Designing a nanobody against a Cladophialophora EthD domain-containing protein

The target, an EthD domain-containing protein from Cladophialophora: MAPGCVVIYFNPIQSDGEDVLPSWRKKVQEKIPGFQLRTKMVATDPSDIEANFYRYEDFIEVEDASKVTKDLIKDMCEESPLQHSDWHVYERISKDKRDDLVGDERPAGSQIVQVGSAPIDSPEHMEEYHTWYRTEHRPRLSKVQGWCIGTRWQFLFEHGDGKAPRRRILAQQQYEKENGLGGTQWKSSMQSEWSKRVISNVEMPSHRRTWEIVQ

The starting nanobody: QVQLVESGGGLVQAGGSLRLSCAASGRTDDILTTGWFRQAPGKERDIVAAINLIADVTYYADSVKGRFTISRDNAKNTVYLQMNSLKPEDTAVYYCNAESGNGGSLSSYNSWGQGTQVTVSS

Folding the sequences together gives this model.
């Protein structure tokens, strides 16, 4: 049994339906088995009809990914009042947090970086990707100013409009509002010869989104 | 901010070659990835090629592998797409895009150029 998440990408309801989100979110919380935590996010990257179509995300952590079924997600998606949505379900690979954090704090204003990765689907390439991430990449990311929590997720299934790019592996990093992204320490996470090999051994380019946590 | 200017499009016969340029200005040291996309009439914008400028790694869509080459000139802050053995199905508006690695108030962003038309006649 492994923890999981349901990631709901959506855009707002057409102009006359803006009041339905609280009741919809309550229904989602009641129906998703093992619901543990919801993080609400708004996109901080530029809008793009192709890659950055969704401007809102609810990231829902669950106790046991195996209890979230494809039929449940299909029914919830089709019953939702959302104008557009894509629902992705993952199983957790890893979770790391900065030593001085007491719990899984998700303060409003924090930045979330999500990177979807598509390593070549073979045992050798997948093992190298995970080993590289665990032993070099994540340790270097964790030294970036403002780094808080990093999680990695294995894709299980999806349902929806098909407008959210999806990769086999999702990595999510939480940073304080003021942080060192784009700086020298962050760049070092990708500049070794090992990084070049791992990053090149993919079926398609990674897909990066950025979000801000909201109340 | 990063501003992008594409150039090099035009009309060319099938089998011919073109070189597209994407010149970046502004905060170019923040760029993580520069990519080329194309959009034919009535279709969605598709990725063609990309380069991760931090890792120095390239990507090509299957439809262009072996024919197109992405490259960069750091001194000019310019990324190129060399397009050889052009086919009528390569006809599209080509866009360059730059993705930033920044966060917080500077936030990651996609900057797009205005596009350059490539037309490949039979």
């Amino acid at each position: 049994m492994a923890p999981g998440c349901v990631v709901i990408y959506f855009n707002p309801i057409q102009s006359d339906g803006e009041d339905v989100l609280p009741s919809w979110r309550k229904k989602v919380q009641e129906k998703i088995p093992g619901f543990q935590l919801r993080t609400k996010m708004v996109a901080t990257d530029p809008s793009d009809i192709e890659a950055n179509f969704y401007r809102y995300e609810d990231f829902i952590e669950v106790e046991d990914a195996s209890k979230v079924t494809k039929d449940l997600i299909k029914d919830m998606c089709e019953e939702s009042p959302l104008q557009h949505s894509d629902w992705h379900v993952y199983e957790r690979i890893s979770k790391d947090k900065r030593d001085d954090l007491v719990g899984d704090e998700r303060p409003a204003g924090s930045q979330i970086v999500q990177v979807g990765s598509a390593p070549i689907d073979s045992p050798e390439h997948m093992e190298e990707y995970h080993t590289w991430y665990r032993t070099e990449h994540r340790p270097r990311l964790s030294k970036v100013q403002g780094w808080c929590i990093g999680t990695r997720w294995q894709f299980l299934f999806e349902h929806g409009d098909g407008k959210a790019p999806r990769r086999r592996i999702l990595a999510q990093q939480q940073y304080e509002k003021e942080n060192g992204l784009g700086g020298t320490q962050w760049k070092s996470s990708m500049q070794s010869e090992w990084s070049k090999r791992v990053i090149s051994n993919v079926e398609m380019p990674s897909h990066r989104r950025t979000w801000e946590i909201v109340q | 901010q990063v501003q992008l200017v594409e150039s090099g499009g035009g009309l060319v016969q099938a089998g011919g070659s073109l070189r597209l340029s994407c010149a970046a200005s502004g905060r170019t040291d923040d760029i993580l990835t520069t990519g080329w996309f194309r959009q034919a009439p009535g279709k969605e914008r598709d990725i063609v090629a990309a380069i991760n400028l931090i890792a120095d790694v390239t990507y090509y869509a299957d439809s262009v592998k072996g024919r197109f080459t992405i490259s960069r000139d750091n001194a000019k802050n310019t990324v190129y797409l060399q397009m050889n053995s052009l086919k009528p199905e390569d006809t599209a508006v080509y866009y360059c895009n730059a993705e930033s690695g920044n966060g917080g108030s500077l936030s990651s962003y996609n900057s797009w150029g205005q596009g350059t038309q490539v037309t490949v006649s039979s």

The site spans the target's helices (W186 to S200), a strand (H207 to T210) and nearby loops, including T44 to N52. The binder's CDR1 and CDR2 loops meet the helices, while CDR3 reaches target R208 and P46. Numbering is sequential along each chain, with no antibody scheme.

All structures and outcomes here are computed predictions, untested by experiment. Each round changes the template, meaning the best binder so far.

Might G101M with S107R be expected to bind more poorly? In CDR3, the G101 backbone hydrogen-bonds to target R208, and S107 has no steady partner. No; it should bind better, and it becomes the template. M101 rests against target W186 and R107 against target T44. The pose shifts: binder E99 forms a salt bridge with target R208, and binder S108 engages target R208 and T210. This repositioning may matter as much as either new side chain.

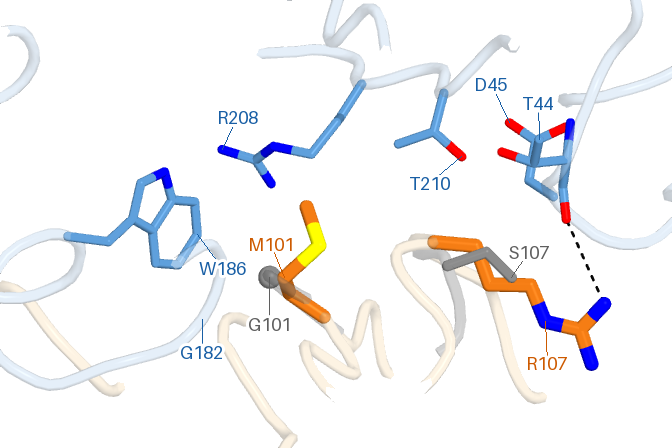
G101M and S107R near target T44, W186 and R208, with old side chains gray, new ones orange and target residues blue. These views use one predicted model apiece and draw its polar contacts as dashes; the text goes by what most predictions agree on, which may be fewer bonds.

Would E99W, G103F and R107T make predicted binding worse or better? These CDR3 residues respectively pair with target R208, graze target L181 and touch target T44. Far worse. F103 reaches target L181, G182 and W186, while binder M101 loses W186. W99 still meets R208 but cannot balance its charge, so both crowding and the lost salt bridge may contribute.

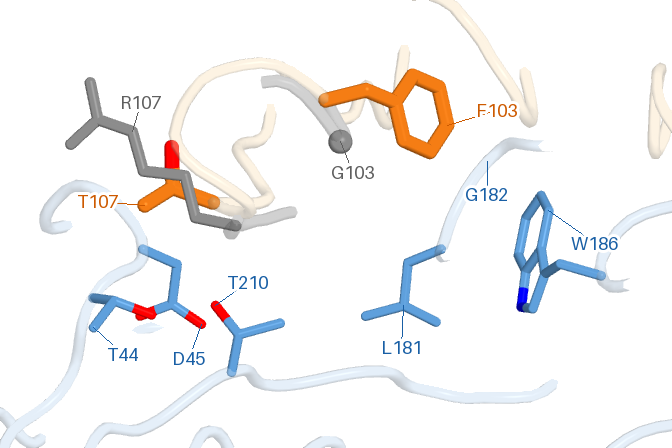
R107T and G103F near target T44, L181, G182 and W186.

Do S108T and N110Y impair modelled binding? In CDR3, S108 lies against target R208 and makes a backbone hydrogen bond to target T210, while N110 brushes target D48, A51 and N52. Yes, they do. Y110 gains a hold on that loop, but T108 keeps only glancing contacts and several framework contacts disappear. Threonine's extra methyl may fit poorly beside the strand.

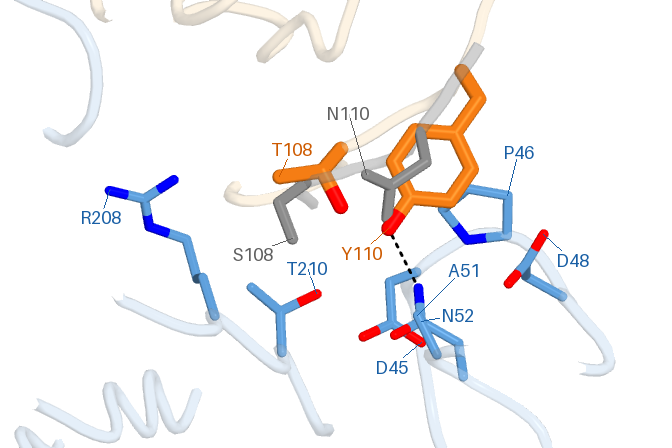
S108T and N110Y near target P46, D48, N52, R208 and T210.

Do I54N and A55G make a better binder in prediction? In CDR2, I54 nestles among target K187, M190 and Q191, and A55 skims target M190, K196 and I199. No, a far worse one, with no reliable pose. Losing nonpolar surface against the helices and loosening the loop are plausible causes.

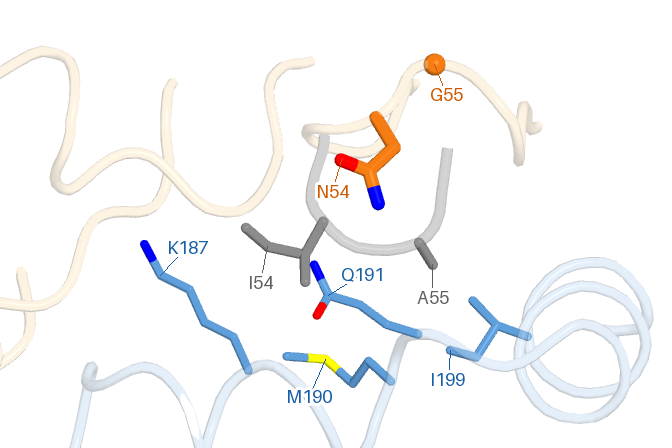
I54N and A55G laid onto the earlier pose, near target K187, M190, Q191 and I199.

Might V57I with L106V be expected to weaken binding? V57 in CDR2 sits on target K196, I199 and S200, while L106 in CDR3 lightly touches target Q111, N179 and nearby residues. Yes, poorer binding is expected. I57 keeps its partners, and V106 settles against target Q111, L181 and T210. However, binder D56 loses its salt bridge to target K196, and binder W112 its hydrogen bond to target D48, which may outweigh the added packing.

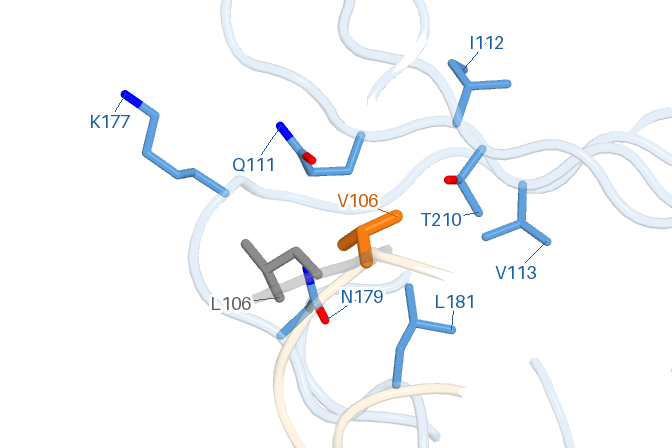
L106V near target Q111, N179, L181 and T210.

Would D29A, V57I and Y109Q be predicted to help or hurt? D29 in CDR1 makes a backbone hydrogen bond to target K187, V57 meets the helix around target I199, and Y109 in CDR3 covers target P46. They hurt greatly. A29 scarcely reaches K187, though I57 and Q109 keep their partners. The salt bridge to target K196 breaks again, hinting that the larger I57 disturbs its neighbour D56.

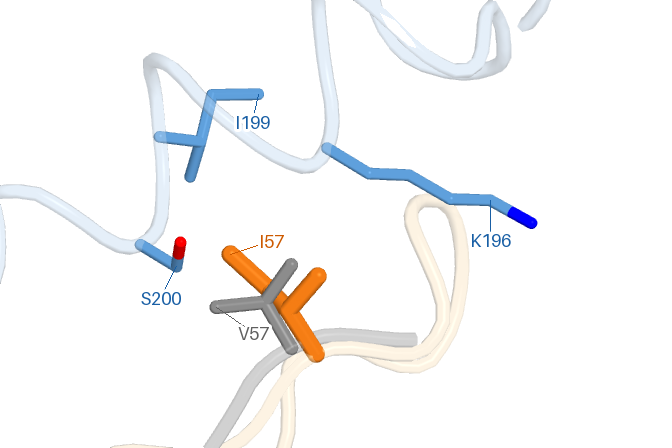
V57I near target K196, I199 and S200.

Do I54W and S108N impair computed binding, given that I54 touches target K187, M190 and Q191, and S108 holds target R208 and T210? Yes, severely. W54 trades target Q191 for W186, N108 stays on the strand without the backbone hydrogen bond, and the bridge to target K196 is lost. Either position may have little room to spare.

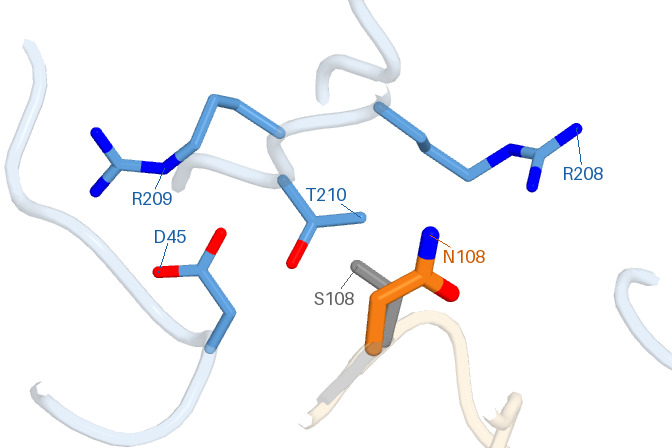
S108N near target D45, R208, R209 and T210.

Do M101T and R107G, replacing residues that rest on target W186 and T44, improve predicted binding? No, it is about the same, and the template stays. Both new residues make only faint contact and S108 loses its grip on the strand, but binder L106 now meets target V113 and W186. The loop seems able to compensate by rearranging.

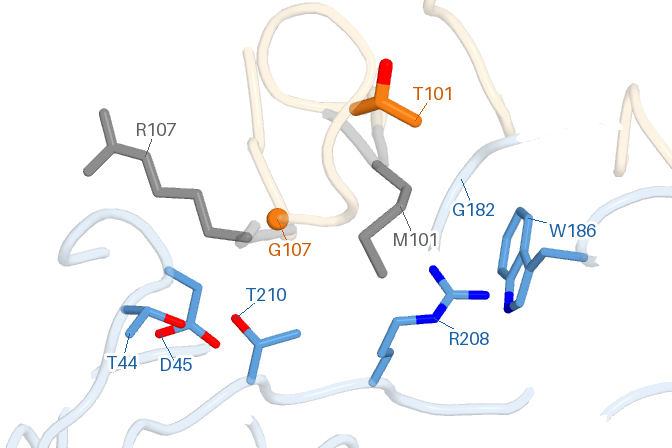
R107G and M101T near target T44, G182, W186 and T210.

Might N52G, Y59F and R107H be expected to give poorer binding? In CDR2, the binder's N52 grazes target I199, while Y59 lies on target M204 and P205 and hydrogen-bonds to the backbone of target E203. R107 touches target T44. Yes, far poorer, and no dependable pose emerges. Phenylalanine lacks the hydroxyl for that bond, though the other changes may share the blame.

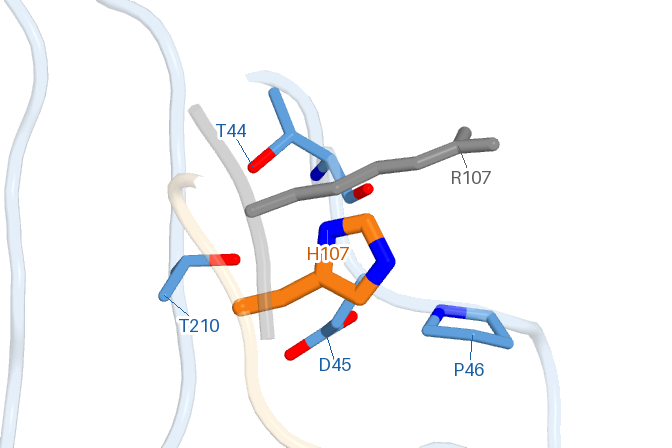
R107H near target T44, D45, P46 and T210.

Would I54D and G103V leave modelled binding worse or better? I54 packs around target M190, and G103 just reaches target L181. Far worse, with no trustworthy placement of the binder. Burying a charge against methionine is probably costly, and valine may strain a loop shaped around glycine.

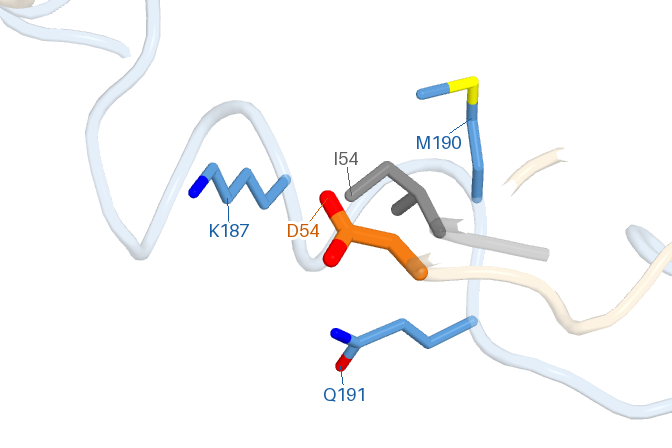
I54D near target K187, M190 and Q191.

Do N52W, E99D and S108W impair predicted binding? Binder N52 skims target I199, E99 pairs with target R208, and S108 holds target R208 and T210. Yes, greatly. The pose is too uncertain to read contacts from, but tryptophans in place of small residues may simply not fit.

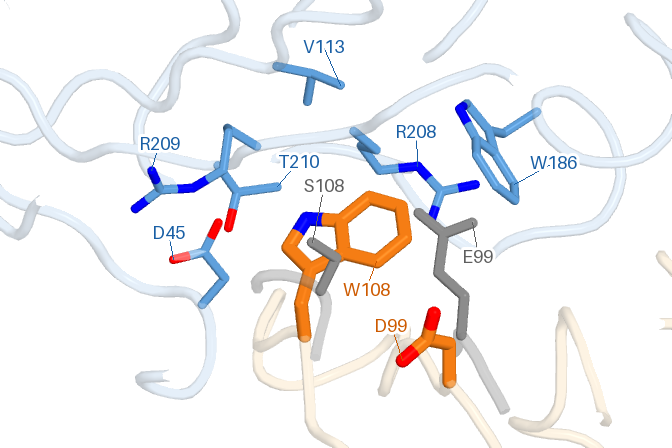
S108W and E99D near target W186, R208 and T210.

Do D56S and L106M make a better binder in the model? D56 in CDR2 forms the salt bridge with target K196, and L106 sits loosely near target Q111 and N179. No, a worse one. M106 packs against target Q111, N179 and L181, while S56 hardly reaches K196. The extra packing apparently does not repay the lost charge pair, and may itself be unhelpful.

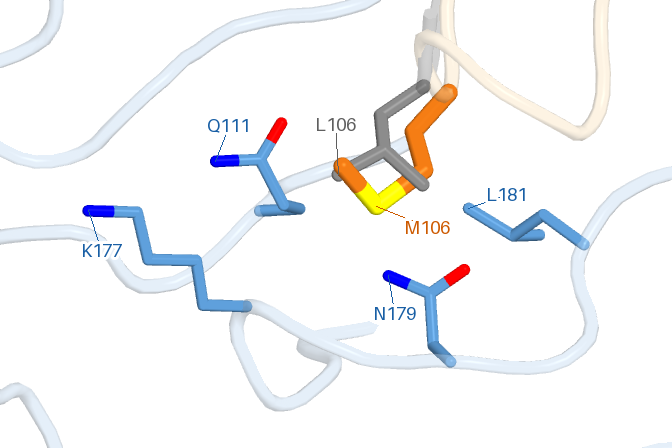
L106M near target Q111, K177, N179 and L181.

Might a variant with L32I, G103A and N110Y be expected to bind more poorly? L32 in CDR1 leans on target W186, G103 grazes target L181, and N110 brushes target D48, A51 and N52. No; it should bind better, and all three changes enter the template. I32 keeps W186, A103 meets target G182, and Y110 lies on target A51 and N52. Firming up loose contacts probably helps, and Y110's presence here points to S108T as the earlier liability.

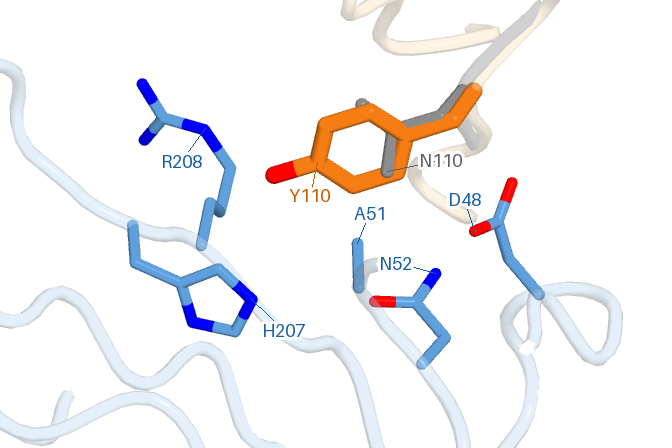
N110Y near target D48, A51, N52 and R208.

Would M101P and Y109F, at residues touching target W186 and P46, make computed binding worse or better? Worse. F109 keeps P46, but P101 leaves W186 and only skims target G182, which binder A103 also loses. Proline may distort CDR3, although a cost from the missing tyrosine hydroxyl cannot be excluded.

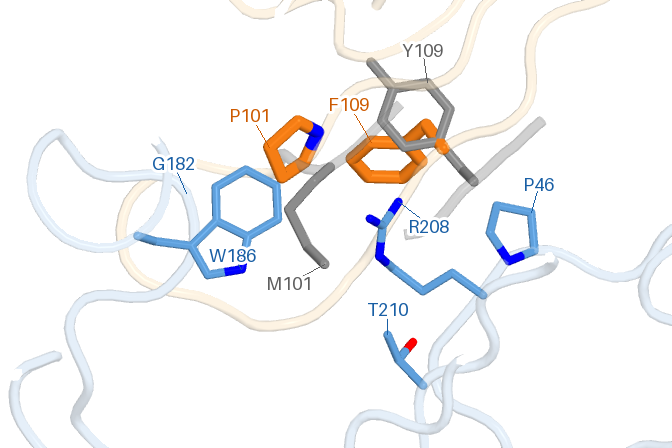
M101P and Y109F near target P46, G182 and W186.

Does L106G impair predicted binding, now that L106 rests on target N179? No, it improves it, and the change joins the template. G106 only brushes target N179, L181 and T210, so contacts do not explain the gain. Glycine may relieve crowding or allow an easier backbone turn.

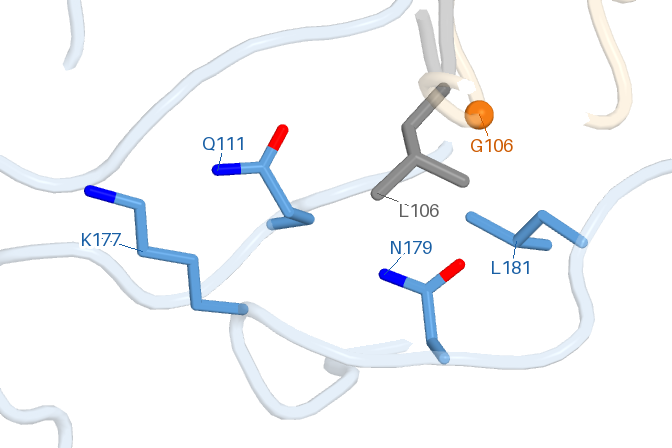
L106G near target Q111, K177, N179 and L181.

Does E99D, which shortens the acid paired with target R208, make a better binder in prediction? No, it is much the same, and the template keeps E99. D99 preserves the salt bridge, and binder S100 and S108 add hydrogen bonds to R208. Charge seems to matter more than length, which casts suspicion on the tryptophans in the earlier E99D round.

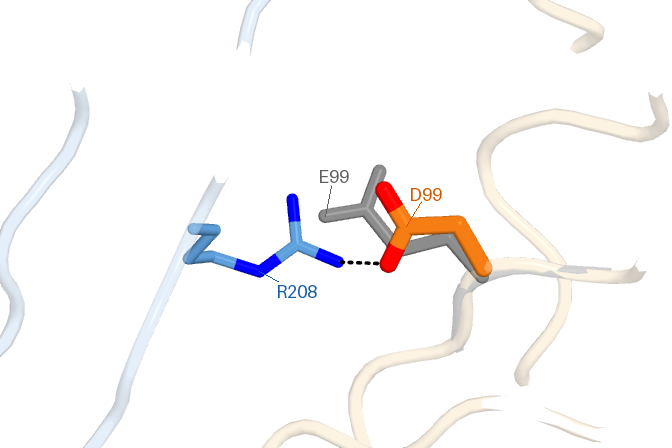
E99D beside target R208.

The best design overall carries L32I, G101M, G103A, L106G, S107R and N110Y. It is predicted to bind far better than the starting nanobody, with a confidently modelled interface.

Its sequence: QVQLVESGGGLVQAGGSLRLSCAASGRTDDIITTGWFRQAPGKERDIVAAINLIADVTYYADSVKGRFTISRDNAKNTVYLQMNSLKPEDTAVYYCNAESMNAGSGRSYYSWGQGTQVTVSS

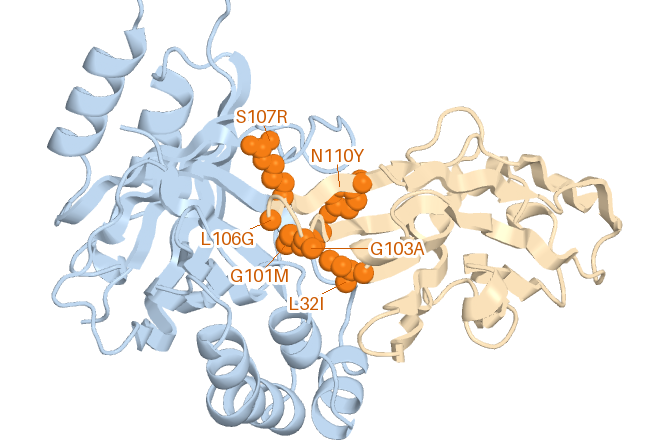
The final complex, with the target pale blue, the binder pale orange and side chains that differ from the start as orange spheres.

What does this target want from a binder? Along the target's helices, the predictions favor moderately sized nonpolar side chains: binder I32 and M101 on W186, I54 on M190, and V57 on I199. They favor acids at binder positions 56 and 99, facing target K196 and R208, with either acid serving at 99. Binder tyrosines cover the target's loops: Y59 on M204 and P205, Y109 on P46, and Y110 on A51 and N52. Elsewhere in CDR3 they favor small residues, namely A103, G106 and, against the strand, S108. Binder D29 and framework W112 add hydrogen bonds to target K187 and D48.

The predictions disfavor designs with polar or very bulky residues at binder position 54, larger ones at 57, 103 or 108, proline at 101, or either salt bridge removed. Most of these changes come in combinations, so individual blame remains an inference. M101 and R107 appear replaceable as a pair, and the clearest single preference is at 106, where removing the side chain improves predicted binding.